# Shaping a helical minibinder against a Nocardioides sulfotransferase

The surface covered on the target, a sulfotransferase from Nocardioides, was a patchwork of loops and helices. It offered tryptophan, tyrosine and proline side chains for packing, interspersed with acidic and basic residues. A 75-residue minibinder lay across it mainly by way of its second helix, with some support from the first.

Target sequence: MRCTACGSTGASSSSWCGTPAWRSRSTSTAARPTASRCTSSPGEAEPLGTDRGEAATDEVARLRARLRKHRRRENPELDYLFVVTYGRSGSTLVSGLLNAIPGYLIRGENRDALHHLFAFHATMVTESRRGLGPERKERVRQPTHPFFGIGDFPAQRSLAGIRRLVVDTVLRPEEGTRVAGFKEIRWYHPDLEEYVAWLREVFPGARFLVNTREHADVLRSKWWAEGDPDEQASNLSGIEERLLKLAVELGDAAYRVHYDEYVADPTVLRGMYDWLGEPWDEASVRATMAVRHSV

Starting binder sequence: MKTKKERIIELLEEMIANSEMLDRQVKRFLKFVEENPENSKDFIESADAQLEFMNMTLSKIDYDRRKILDILYED

All structures and binding changes described here were computed, and none was measured experimentally. Each trial mutated the best design so far and was judged against it.

## 1. A17E

The A17E mutation was predicted to improve binding and was carried forward. Neither alanine nor glutamate at this helix 1 position made steady contact with the target. Elsewhere, binder Ser46 came to rest against target Glu226, and binder Met56 against target Asn235, so any benefit was presumably indirect.

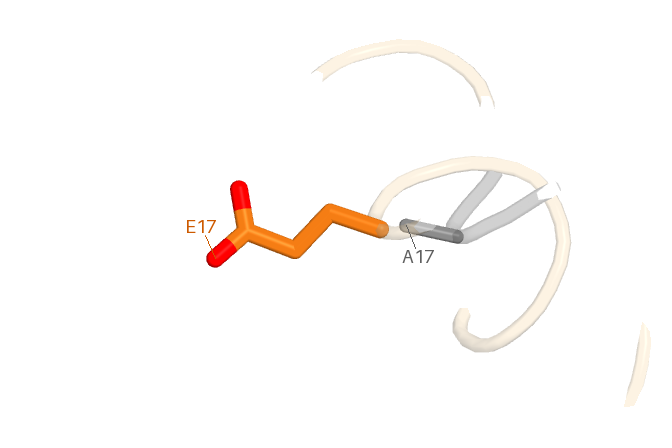
Close-up of A17E, with the old side chain gray and the new one orange; target residues, blue in these views, are too distant to appear here. These views use one predicted model apiece and draw its polar contacts as dashes; only those that persist from model to model count as bonds in the text.

## 2. A49V

With A49V, in helix 2, predicted binding was essentially unchanged, and alanine stayed. Valine leaned on target Trp223 just as alanine had, while the binder shifted and its Met56 lost contact with target Asn235. The extra hydrophobic bulk apparently offered no net advantage.

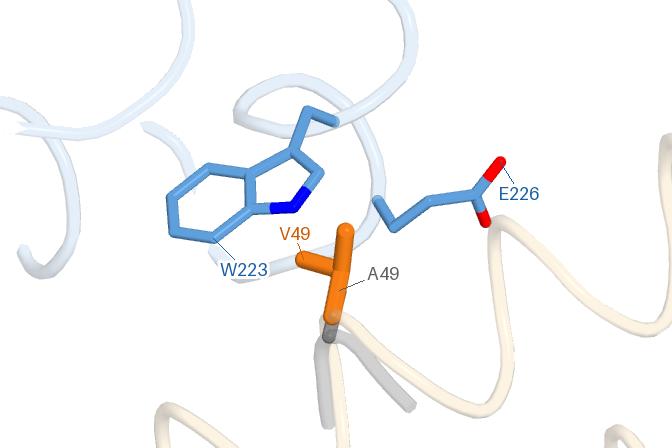
A49V beside target Trp223 and Glu226.

## 3. D42N, F53N and D70E

The helix 2 combination of D42N, F53N and D70E underperformed in silico and was discarded. Neutral Asn42 lost the salt bridge to target Lys222, and Glu70, though still acidic, lost the one to target Arg130. Binder Phe53 had packed against target Trp224 and Gln232, whereas asparagine retained only Gln232, adding a hydrogen bond to it.

The binder also moved, giving up hydrogen bonds to target Tyr188 and His189. The setback could not be assigned to any single mutation.

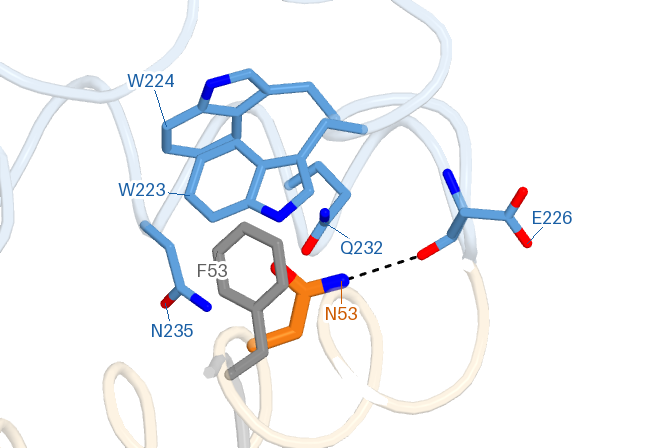
F53N among target Trp223, Trp224, Glu226, Gln232 and Asn235.

## 4. M56F

M56F was predicted to bind worse, so methionine was retained. From helix 2, Met56 had touched target Tyr188 and Asn235; with phenylalanine, the binder could not be placed reliably. A flexible chain may fit this space better than a rigid ring, although there were no dependable new contacts to confirm it.

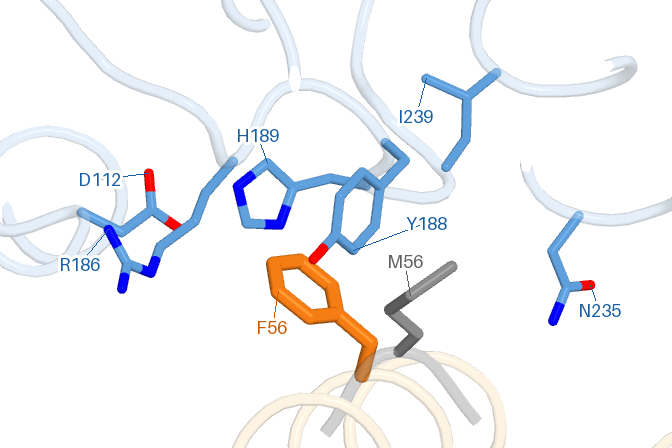
M56F with nearby target residues, including Tyr188, Asn235 and Ile239.

## 5. E52L

E52L made no appreciable difference to predicted binding and was not adopted. Glu52, in helix 2, had formed a salt bridge with target Arg186 and a hydrogen bond with target Tyr188, while packing against both and against Trp223. Leucine preserved only the packing. In the shifted pose, binder Glu45 gained a salt bridge to target Arg88, which may have offset the lost polar bonds.

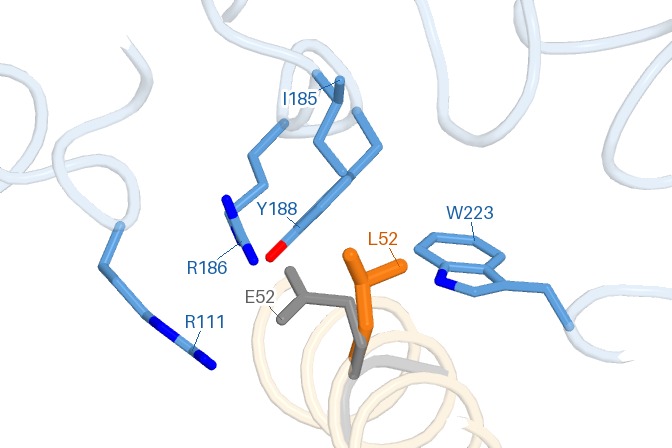
E52L facing target Arg186, Tyr188 and Trp223.

## 6. R24Y

The R24Y variant underperformed in silico and was set aside. Arg24 had linked helix 1 to target Glu231 through a salt bridge, which uncharged tyrosine cannot form. Loss of that attraction was a plausible cause, but the modelled complex was too uncertain to show what the tyrosine did.

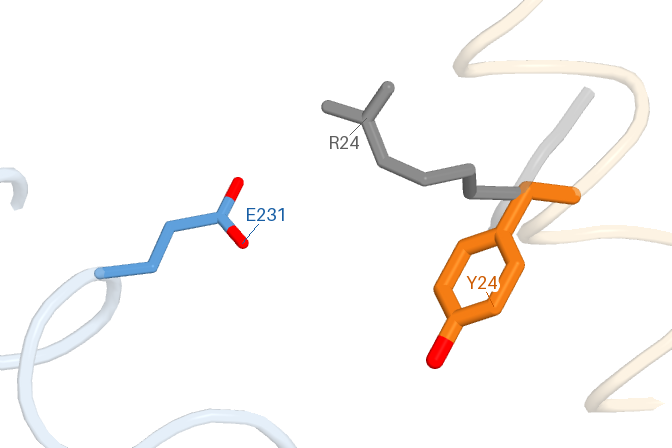
R24Y near target Glu231.

## 7. D48R

D48R was predicted to bind far worse, and aspartate remained. In helix 2, Asp48 had formed a salt bridge with target Arg111. No trustworthy binding arrangement emerged after the charge reversal, which probably turned an attraction into a repulsion while also adding bulk.

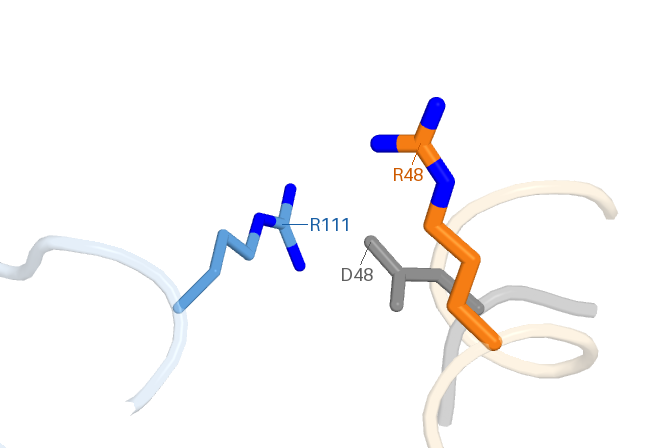
D48R alongside target Arg111.

## 8. R28H

Predicted binding worsened with R28H, which was dropped. Arg28 had reached from helix 1 to target Gly227, but the shorter histidine found no lasting partner. As the binder shifted, its Arg24, Ser46 and Glu52 lost interactions with target Glu231, Glu226 and Trp223, respectively. The long arginine may therefore have helped to position the binder.

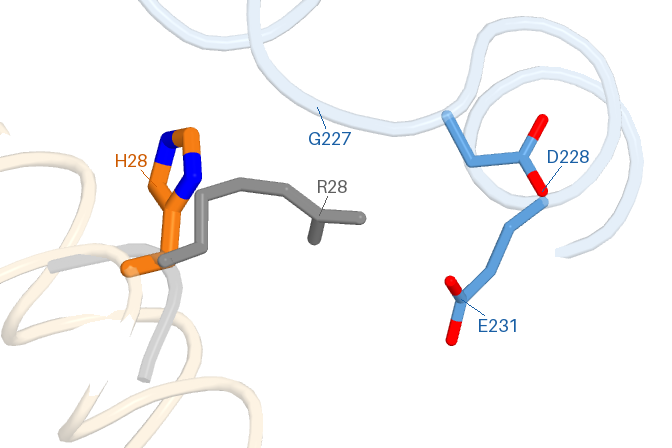
R28H next to target Gly227, Asp228 and Glu231.

## 9. E52M

E52M outperformed the best design so far in silico and joined A17E. Methionine gave up the glutamate's polar bonds and packed only against target Tyr188. The binder settled into a new position, where its Glu45 formed a salt bridge with target Lys222 and its Phe53 reached target Asn235. Contacts from binder Arg24, Arg28 and Ser46 were lost, including the Arg24 salt bridge to target Glu231.

Since leucine had brought no gain, hydrophobicity alone was an unlikely explanation. The flexibility of methionine may have allowed a better overall fit.

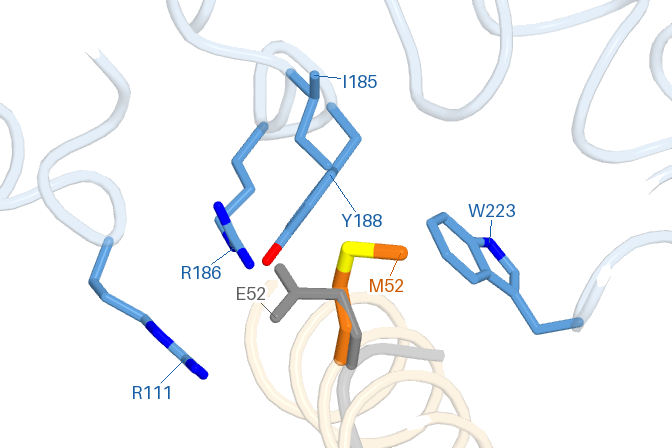
E52M with target Arg111, Ile185, Arg186, Tyr188 and Trp223.

## 10. M52D

Mutating the same position again, M52D gave a design predicted to bind worse, and methionine stayed. Aspartate restored the salt bridge to target Arg186 and the hydrogen bond to target Tyr188, and binder Arg24 paired with target Glu231 again. However, position 52 no longer packed against Tyr188, and binder Phe53 drew away from target Asn235. In this setting, the recovered polar bonds seemed not to repay the lost packing.

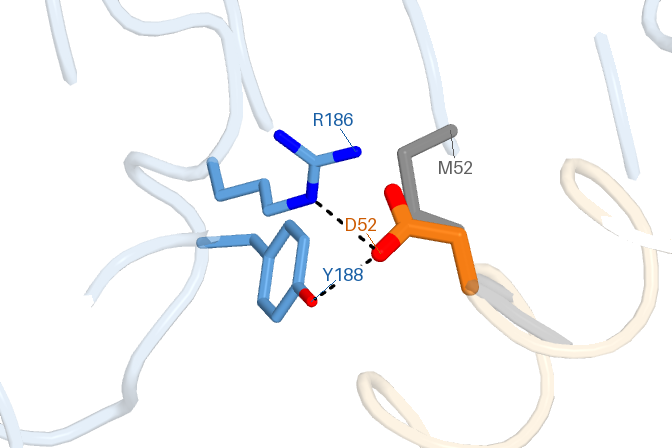
M52D near target Arg186 and Tyr188, with the old binder superimposed on the new pose.

## 11. D48E, A49T and L69F

Together, D48E, A49T and L69F underperformed by a wide margin in silico, and none was kept. All lay in helix 2. Glu48 maintained the salt bridge to target Arg111, and Thr49 still touched target Trp223. Phe69 rested on target Arg130 but lacked the backbone hydrogen bond that Leu69 had made to it.

With the change in pose, target Trp223 lost contact with binder Phe53 and met binder Met52. Disturbed aromatic packing or the missing hydrogen bond could have contributed, but the mutations' effects could not be separated.

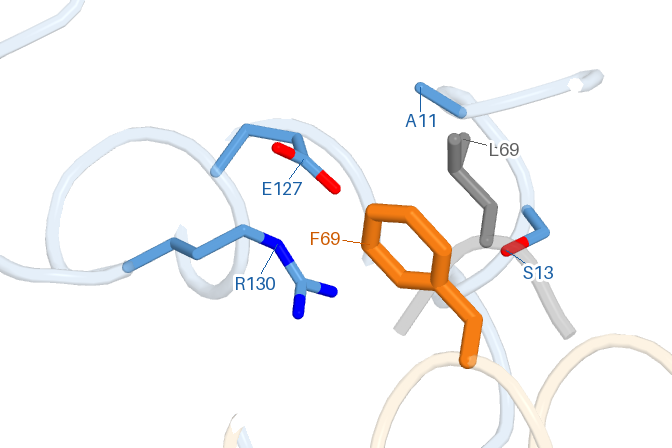
L69F beside target Ala11, Ser13, Glu127 and Arg130.

## 12. F53L

The F53L design was predicted to bind much worse and was rejected. Phe53 had extended from helix 2 to target Trp223, Trp224, Gln232 and Asn235. In the altered pose, leucine only grazed the last two and missed the tryptophans. A broad aromatic ring appeared to fill this site in a way that a smaller aliphatic group could not.

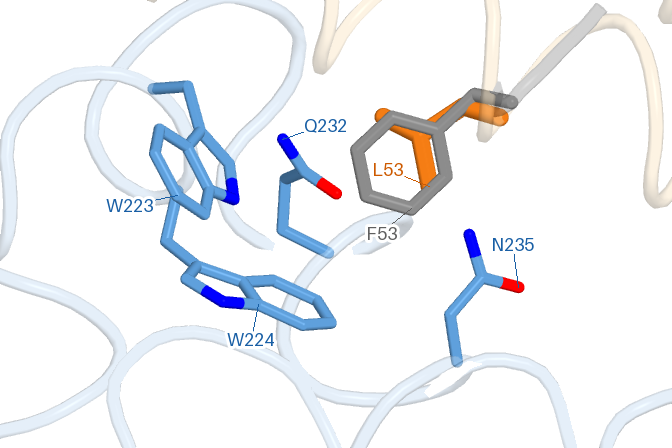
F53L among target Trp223, Trp224, Gln232 and Asn235.

## 13. A49G

A49G was predicted to bind better and was retained alongside A17E and E52M. Without its methyl group, position 49 only brushed target Trp223, while the binder shifted and its Met52 gained contact with that ring. Glycine usually destabilizes a helix, but the room it made here may have outweighed that cost. This reading was consistent with the lack of benefit from valine and the poor showing of the combination containing threonine.

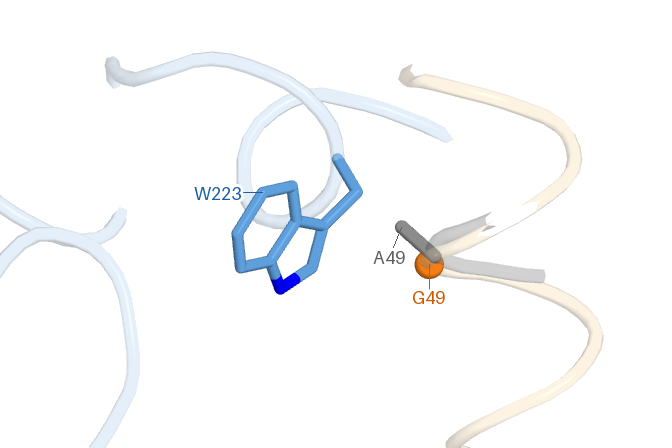
A49G opposite target Trp223.

## 14. M21Y, M52D and L69R

Combining M21Y, M52D and L69R gave a design that outperformed its parent in silico, and all were carried forward. In helix 1, Tyr21 kept the methionine's packing against target Glu231 and added a hydrogen bond. Asp52 exchanged contacts with target Tyr188 and Trp223 for packing and a salt bridge with target Arg186. Arg69 preserved the packing and backbone hydrogen bond to target Arg130, despite bringing like charges together. The repositioned binder also gained a salt bridge from its Asp42 to target Lys222.

M52D alone had been unfavorable, so its effect may have depended on Gly49 or the accompanying mutations, or simply been outweighed. No single change could be credited.

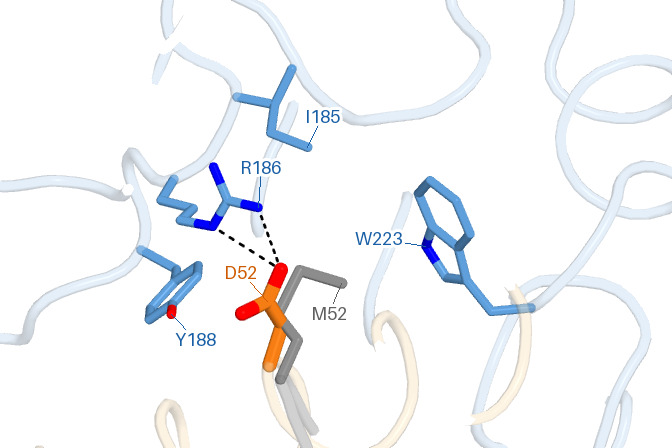
M52D with target Ile185, Arg186, Tyr188 and Trp223.

## 15. K60E

K60E underperformed in silico, leaving lysine in place. Both side chains at this helix 2 position lay against target Pro190, so the local contact did not explain the result. The charge reversal may have acted through the accompanying shift, which separated binder Met56 from target Asn235.

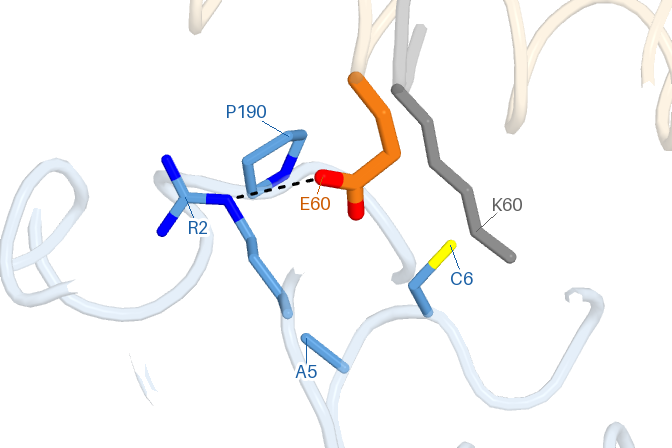
K60E near target Arg2, Ala5, Cys6 and Pro190.

## 16. Y73S

With Y73S, the design was predicted to bind far worse, and tyrosine was kept. Near the end of helix 2, Tyr73 had packed against target Arg130. Serine formed a hydrogen bond there instead, while binder Tyr21 lost its hydrogen bond to target Glu231. An aromatic face suits an arginine side chain, and a small hydroxyl group was probably a poor substitute.

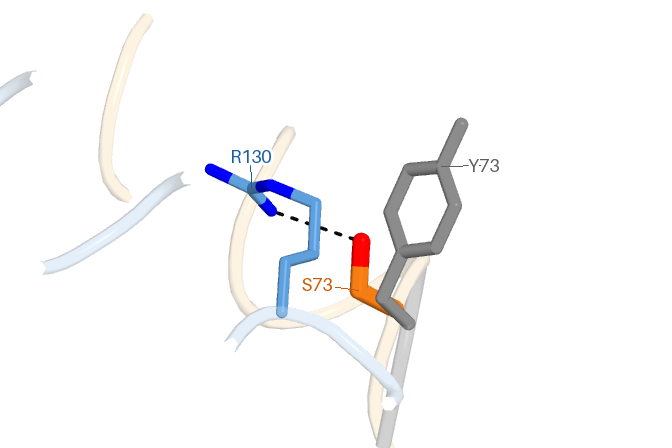
Y73S beside target Arg130.

## The resulting design and the target's preferences

The best design overall came from trial 14 and was predicted to bind far better than the starting binder, with a confidently modelled interface. Its net mutations were A17E, M21Y, A49G, E52D and L69R.

Final binder sequence: MKTKKERIIELLEEMIENSEYLDRQVKRFLKFVEENPENSKDFIESADGQLDFMNMTLSKIDYDRRKIRDILYED

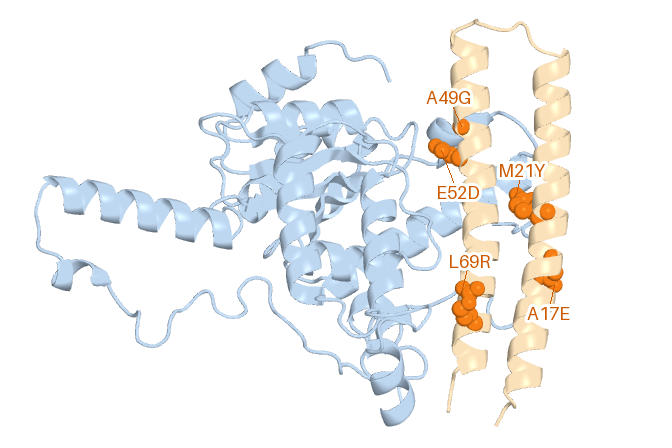
The whole final complex, with the target pale blue, the binder pale orange and side chains that differ from the start shown as orange spheres.

The predictions favored an interface carried by binder helix 2. The clearest preferences were for an acidic residue at position 48 facing target Arg111, phenylalanine at 53 against target Trp223 and Trp224, and tyrosine at 73 against target Arg130. Flexible methionine was preferred to phenylalanine at 56, lysine to glutamate at 60, and glycine to alanine at 49. Position 52 depended on context: methionine did best among single substitutions, whereas aspartate advanced only alongside Tyr21, Gly49 and Arg69.

Around this core, the favored design matched the target's charges, with binder Asp42 and Glu45 at target Lys222, binder Arg66 at target Asp191, and binder Asp70 at target Arg130. From helix 1, Tyr21 and Arg28 engaged target Glu231, while Glu17 helped without a steady contact. The predictions argued against R24Y and R28H in that helix and, most strongly, against reversing the charge at binder position 48 or trading the rings at 53 and 73 for smaller side chains.